# Designing a nanobody against the thioesterase THEM4

The target was acyl-coenzyme A thioesterase THEM4 from Bacteria candidate phyla, possibly a single domain of it: MDESKLSDDHFCFACGGRNRQGLRIRFEYPEPGRCRAVWTPEKRFQGWKGILHGGIISTLLDEALAHARGAEGRGAGEAAVTAEMTVRFKKPVQIGIPVVLEGRVVSARGRLIECLSTLRDGEGNELASASGKLVKCS

The starting nanobody, numbered sequentially along its chain, was: QVQLVESGGGLVRPGGSLRLSCAASGSSLRFDLMGWYRQAPGKQRELVARIAEKGYTQYADSVKGRFTISRDNAKNAVYLQMNSLKPEDTAVYYCNALRLYGPTTRYWGQGTQVTVSS

In silico complex, binder last:
Amino acid sequence: MDESKLSDDHFCFACGGRNRQGLRIRFEYPEPGRCRAVWTPEKRFQGWKGILHGGIISTLLDEALAHARGAEGRGAGEAAVTAEMTVRFKKPVQIGIPVVLEGRVVSARGRLIECLSTLRDGEGNELASASGKLVKCS
Amino acid sequence: QVQLVESGGGLVRPGGSLRLSCAASGSSLRFDLMGWYRQAPGKQRELVARIAEKGYTQYADSVKGRFTISRDNAKNAVYLQMNSLKPEDTAVYYCNALRLYGPTTRYWGQGTQVTVSS
């Protein structure tokens, strides 16, 4: 696949607005290099009873890494793909209780973009986090 | 301007019951979470119970099975039914409401005293 031709048809599993079966995360961009979303785990995404599946947590964190560059970083020619990600799971994430997802750029050098993402409860306690390296496709 | 107004505190014997109420006034704001915290003398404030807009709940282990939280979204109100009260439940109980969209904003009530006297 030619990565220089990557495009968004709004069907992304994580943030795609047209994908009714997806997570449908809605990001805000409060300042350059940061993204934020409020998201409520639904029962259909559970792993153990009442607990959000770790794979879905990882998807949330990966998407926040991708959105940390802001909305402009998702256009044609600005696409980047996750090359590696490390996830730390700290506390169970309860189904039905909203969480705060955040991402930020740590560094950008050439085609390499390093980001962090966090998932927090309403009290600000960290539930999980990730660090990742993204590579621009151009 | 949002104000949270608690009621229902008081003195009760062990094994008794109380019902706390809290209503938000001064705004039609929607809250993602509402709940109750408590603080006993010499201790840190702790979560007692919390309820999300769609009715999902969280409870501290120490109150699970004895306390029931509920909310009325139309009235922006939250309630805590406290049964089988113990002396250890003695504390000031604070109503709490959270908006998570945009920057997180926290609202606190003034607190209501609950005393469980043997």

All structures and effects on binding described here came from computational prediction, not from laboratory measurement.

## 1. T57D, Q58K and T104I

Swapping T57D and Q58K into CDR2 and T104I into CDR3 gave a far poorer predicted binder than the starting design, which remained the parent. In the parent, the backbone of T57 and residue Q58 hydrogen-bonded to target Q94, Q58 also lay against target I97, and T104 hydrogen-bonded to target R36. The mutant had no reliable binding pose, so the damage could not be traced to any one swap.

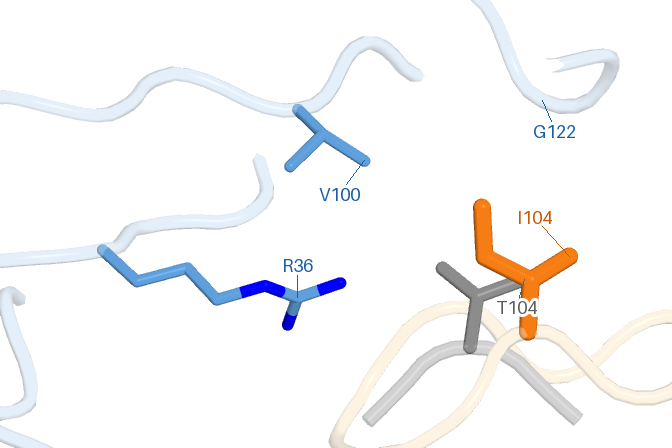
T104I is shown with target R36, V100 and G122, with the old side chain in gray, the new in orange and target residues in blue. Throughout, dashed lines are the polar contacts of just the one model drawn; the text counts only contacts that most of the models share.

## 2. Y101R, G102P and P103E

The CDR3 swaps Y101R, G102P and P103E were predicted to improve binding. R101 rested on target V38, as the tyrosine had, and added a hydrogen bond to its backbone. P102 kept the glycine's backbone hydrogen bond to target R36 and may have stiffened the loop. Where P103 had only grazed R36, the negatively charged E103 formed a salt bridge with it. The individual contributions were not separable, and the mutant became the parent.

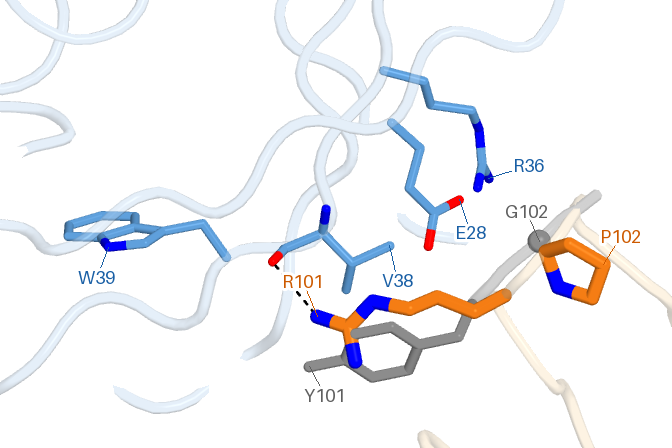
Y101R and G102P are shown with target E28, R36, V38 and W39.

## 3. L29R, K54N and R106S

With L29R in CDR1, K54N in CDR2 and R106S in CDR3, the mutant ranked higher. Binder position 29 made no lasting contact before or after. K54 had made none either, but the shorter N54 hydrogen-bonded to the backbone of target G96. S106 gave up the arginine's hydrogen bond to the target G122 backbone and its packing against target E123. The new bond may have outweighed these losses, and all three swaps were carried forward.

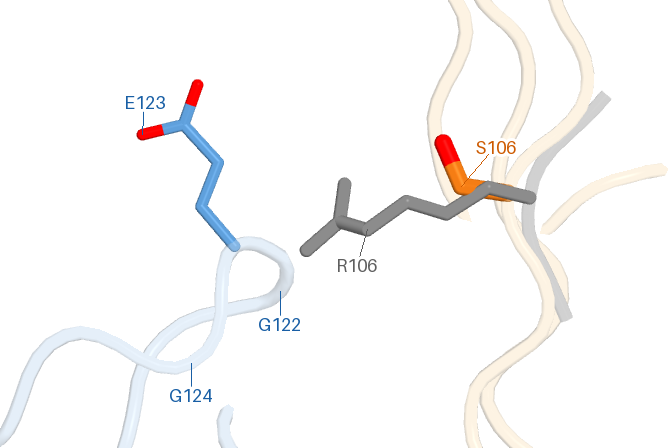
R106S is shown with target G122, E123 and G124.

## 4. N54H, L100V and E103D

The mutant carrying N54H, L100V and E103D was far inferior by the score and could not be placed reliably on the target. Besides replacing the asparagine bonded to target G96, it shortened two CDR3 side chains. Binder L100 had nestled against target V38, P98 and V100 while its backbone bonded to target R36, and E103 had paired with that arginine. Valine and aspartate may have lacked the necessary reach.

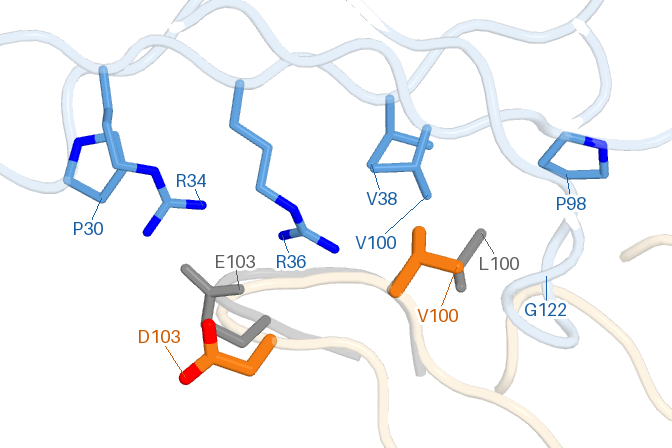
L100V and E103D are shown with target R34, R36, V38, P98 and V100.

## 5. Y56D, R101E and T104I

Together, Y56D, R101E and T104I were predicted to impair binding severely, and no dependable pose emerged. In CDR2, Y56 had covered target I95 and G96, a surface that a small charged aspartate would probably suit poorly. R101E reversed the charge of the residue on target V38, and T104I removed the hydroxyl available to target R36. Any of these could have contributed.

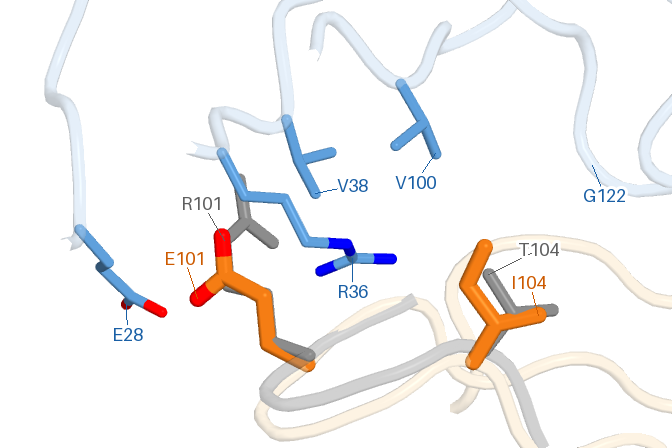
T104I and R101E are overlaid on the parent's pose beside target E28, R36, V38, V100 and G122.

## 6. D32N, R50V and A52L

D32N in CDR1, combined with R50V and A52L in CDR2, ranked far lower and left the pose unresolved. Binder R50 had lain against target E123 and formed a salt bridge with it, which valine cannot do. A52 had just brushed target G96, I97 and P98, so leucine may have been too bulky there. D32 had made only a marginal contact with P98.

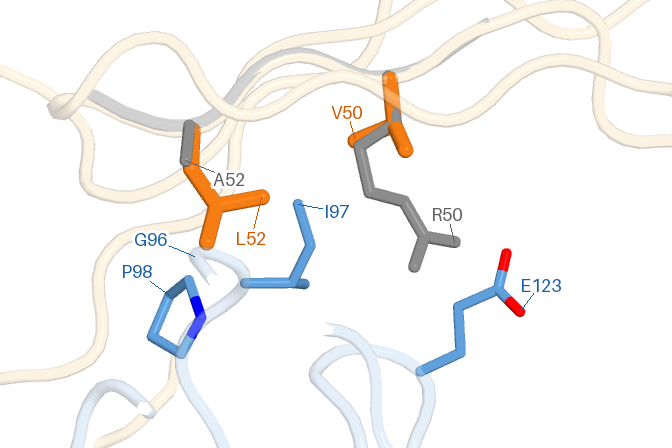
A52L and R50V are overlaid on the parent's pose beside target G96, I97, P98 and E123.

## 7. D32N, L98N and E103S

The swaps D32N, L98N and E103S produced a poorer predicted binder. N32 skimmed target P98 much as the aspartate had. In CDR3, N98 exchanged the leucine's packing on target G122 for a hydrogen bond to its backbone, while S103 lost the salt bridge to target R36. Elsewhere, binder L100 gained contact with G122, and Q58 came away from target I97. The new contacts perhaps could not compensate for the missing charge pair.

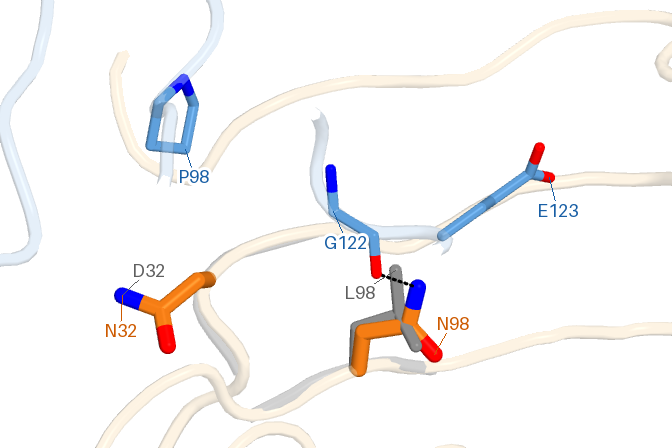
L98N and D32N are shown with target P98, G122 and E123.

## 8. Y56W and L100V

Y56W with L100V was far inferior by the score, with no trustworthy pose. Tryptophan enlarged the ring that had lain on target I95 and G96, while valine shortened the side chain seated on target V38, P98 and V100. Both swaps preserved general chemical character, which suggested that shape mattered at one or both sites. L100V had also been present in mutant 4, but was never tested alone.

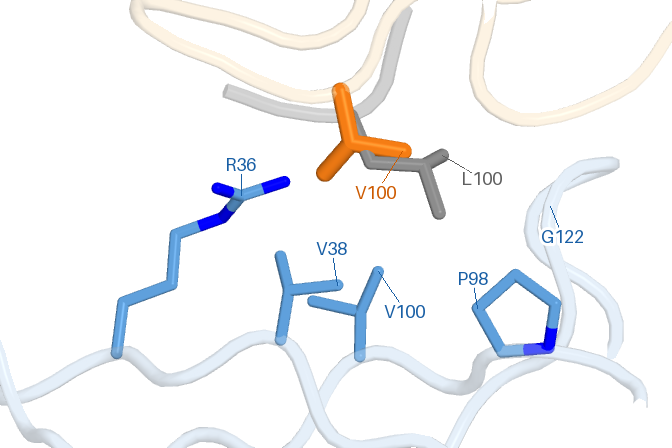
L100V is overlaid on the parent's pose beside target R36, V38, P98, V100 and G122.

## 9. D32S, Y56Q and E103T

The combination of D32S, Y56Q and E103T ranked far lower. S32 stayed at the fringe of target P98. Q56 lay against target G96 and I97, whereas the tyrosine had covered I95 and G96, and neutral T103 scarcely reached target R36. Losing both an aromatic surface and a salt bridge plausibly accounted for the large drop.

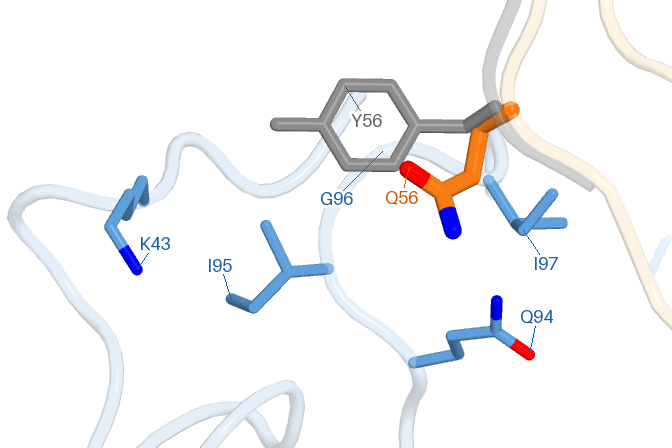
Y56Q is shown with target K43, Q94, I95, G96 and I97.

## 10. A52I, Y56V and T104S

A52I, Y56V and T104S yielded a much poorer predicted binder that had no convincing pose. Isoleucine added bulk where alanine had sat close to target G96, I97 and P98, and valine removed the ring from target I95 and G96. Since serine retained a hydroxyl that could bond to target R36, the CDR2 swaps were the likelier causes.

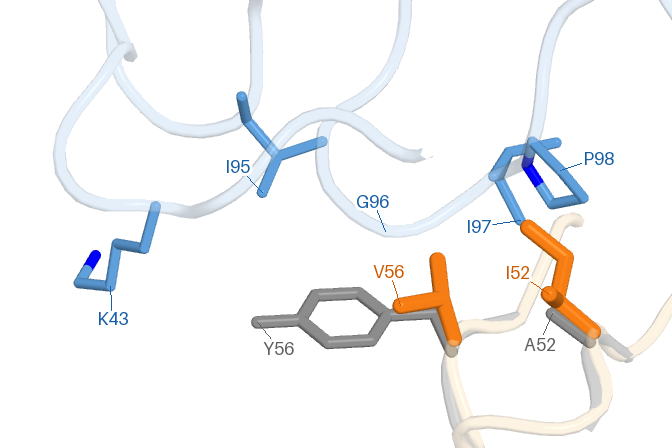
Y56V and A52I are overlaid on the parent's pose beside target I95, G96, I97 and P98.

## 11. R50D, T57I and R101K

Introducing R50D, T57I and R101K was predicted to impair binding greatly, and the mutant could not be positioned with confidence. R50D put a negative charge where arginine had paired with target E123, probably turning attraction into repulsion. The other swaps looked milder: T57 had only grazed target I97 in this parent, and lysine preserved the charge of the residue on target V38.

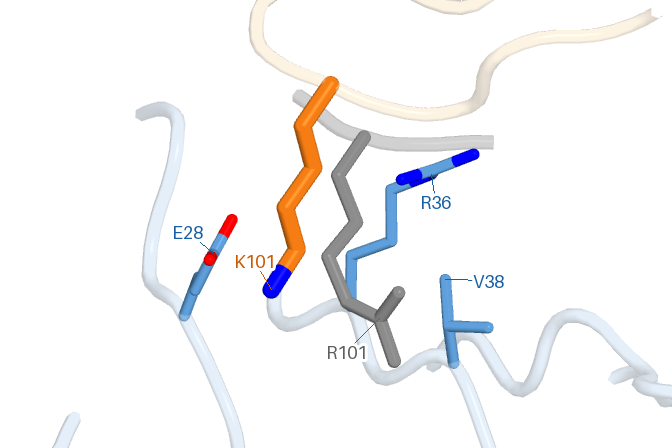
R101K is overlaid on the parent's pose beside target E28, R36 and V38.

## 12. L33Y, Q58S and E103F

The mutant with L33Y, Q58S and E103F ranked far below the parent and lacked a reliable pose. In CDR1, a larger ring replaced the leucine resting on target P98. Serine shortened the side chain that had spanned target Q94 and I97, and phenylalanine could not form a salt bridge with target R36. Separate parts of the interface were altered at once, so no single cause stood out.

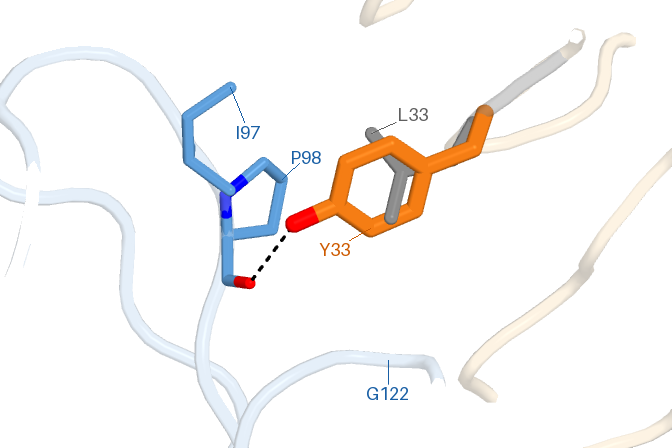
L33Y is shown with target I97, P98 and G122.

## 13. L98T and T104I

The CDR3 pair L98T and T104I was superior by the score. T98 retained little of the leucine's contact with target G122. I104 gave up the threonine's hydrogen bond to target R36 and instead packed against target V100 and G122, a nonpolar contact suited to isoleucine. The smaller residue at 98 may have made room for it. T104I had also appeared in mutants 1 and 5, whose poor showing therefore probably reflected their other swaps or the absence of T98. This mutant became the parent.

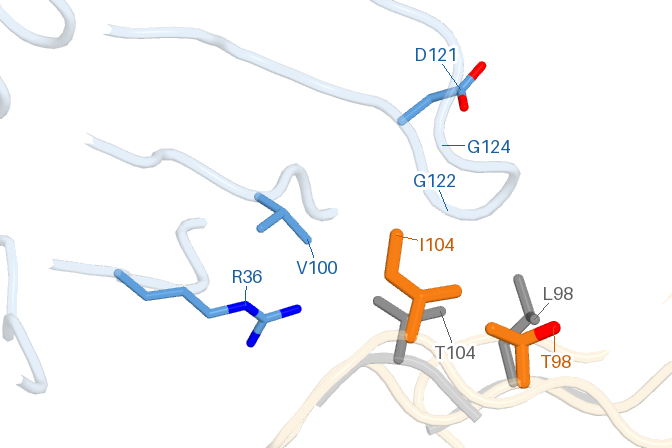
T104I and L98T are shown with target R36, V100, D121, G122 and G124.

## 14. R101M, E103S and I104S

R101M, E103S and I104S together made a poorer predicted binder. M101 lay against target E28 and V38 but lost the hydrogen bond to the V38 backbone. In the new parent, E103 had formed salt bridges with both target R34 and R36, despite the nearby like charge of target E102, and S103 formed neither. S104 hydrogen-bonded to R36 in place of packing on target V100 and G122, apparently too little to offset the losses.

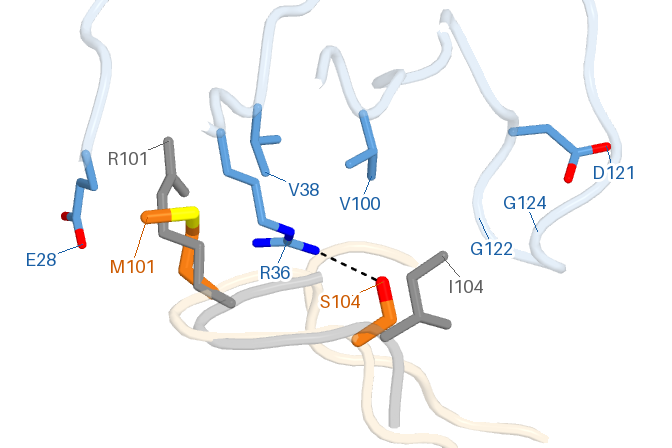
R101M and I104S are shown with target E28, R36, V38, V100 and G122.

## 15. R50P and Y56F

The CDR2 swaps R50P and Y56F were far inferior by the score and gave no credible pose. Phenylalanine kept the ring that had lain on target I95 and G96, lacking only the hydroxyl. Proline was the stronger suspect, since it removed the charge facing target E123 and could have distorted the binder's strand.

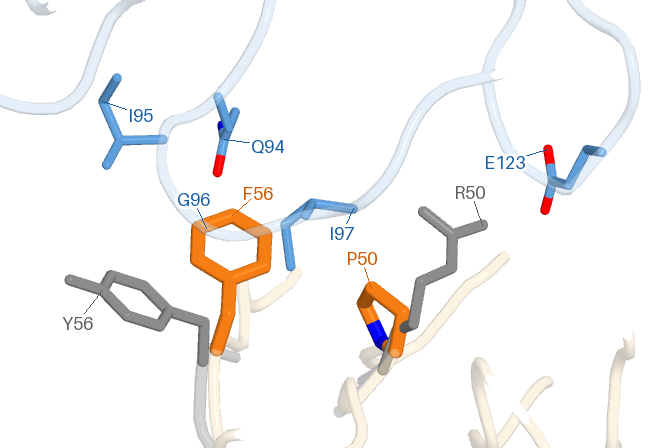
Y56F and R50P are overlaid on the parent's pose beside target Q94, I95, G96, I97 and E123.

## 16. Y56V, Q58F and R101T

With Y56V, Q58F and R101T, the mutant ranked lower. V56 touched target G96 and I97 but no longer covered I95. F58 only brushed target Q94, where glutamine had packed against Q94 and I97, and T101 lost the arginine's hydrogen bond and close contact with target V38. Binder R50, though unchanged, also lost its salt bridge to target E123, suggesting that the effects spread beyond the swapped sites.

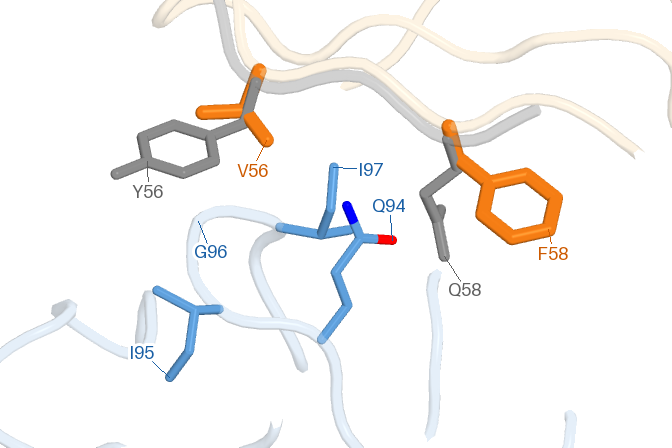
Y56V and Q58F are shown with target Q94, I95, G96 and I97.

## 17. T57S, L100Y and E103F

T57S, L100Y and E103F were predicted to impair binding severely. Binder Y100 kept the leucine's contacts, extended to target V99 and G122, and hydrogen-bonded to the backbones of target P98 and G122. Binder L33 also gained contact with target I97. However, F103 lost the salt bridges to target R34 and R36, S57 lost the threonine's faint contacts, and Q58 left target Q94. The lost charge pairing may have dominated, or the tyrosine may have crowded its site.

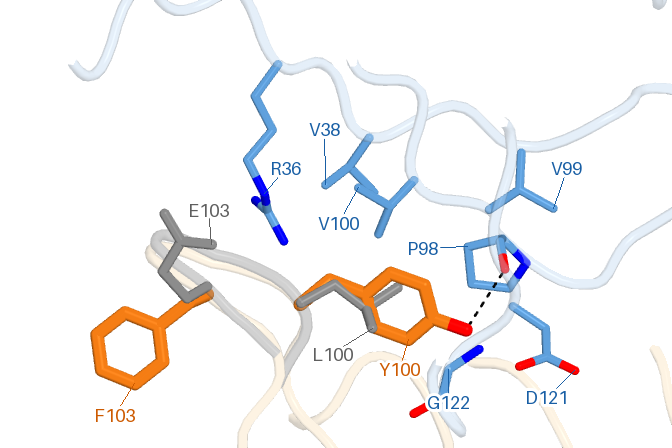
L100Y and E103F are shown with target R36, V38, P98, V99, V100 and G122.

## 18. A52N and E103D

A52N with E103D gave a far poorer predicted binder. Unlike the alanine, N52 hydrogen-bonded to the backbone of target G96, but binder N54 lost its own bond there, Y56 left target I95, and Q58 left target Q94. The larger side chain seemed to have unsettled CDR2. D103 kept the negative charge yet hardly reached target R36 and formed no salt bridge, suggesting that length mattered as well as charge.

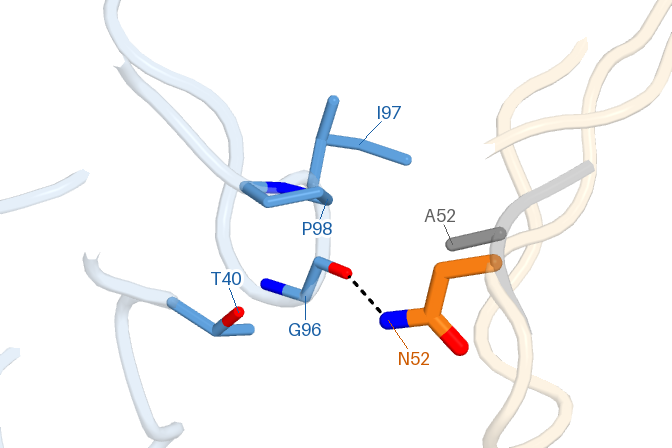
A52N is shown with target T40, G96, I97 and P98.

## The final design and the target's preferences

Mutant 13 was the best design overall and ranked far higher than the start, with a confidently predicted interface. It carried L29R, K54N, L98T, Y101R, G102P, P103E, T104I and R106S.

Its sequence was: QVQLVESGGGLVRPGGSLRLSCAASGSSRRFDLMGWYRQAPGKQRELVARIAENGYTQYADSVKGRFTISRDNAKNAVYLQMNSLKPEDTAVYYCNATRLRPEITSYWGQGTQVTVSS

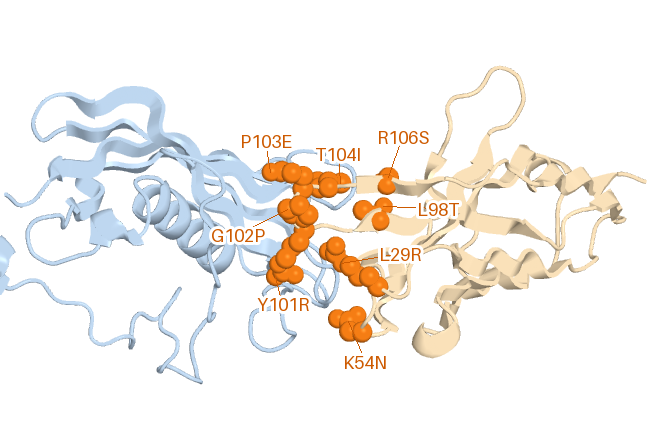
The whole final complex is shown with the target in pale blue, the binder in pale orange and the side chains that differ from the start as orange spheres.

Because swaps were always combined, the preferences at single positions remained inferences. Along the target strand bearing R34, R36 and V38, the predictions favored a long acidic side chain at binder position 103 and arginine at 101, with the backbones of L100 and P102 bonded to R36. They favored aliphatic side chains on the adjoining nonpolar surface: binder L100 on target V38, P98 and V100, I104 on V100 and G122 (accompanied by T98), and L33 on P98.

At target E123, the predictions favored the positive charge of binder R50, supported by a hydrogen bond from framework Y37. Along the target loop from Q94 to P98, they favored a small alanine at binder position 52, asparagine at 54 for the G96 backbone, tyrosine at 56 and glutamine at 58.

The changes to avoid were replacing R50 or Y56, enlarging A52, shortening or enlarging L100, and shortening or neutralizing E103. Every mutant containing one of these ranked lower than its parent, even when it gained new contacts.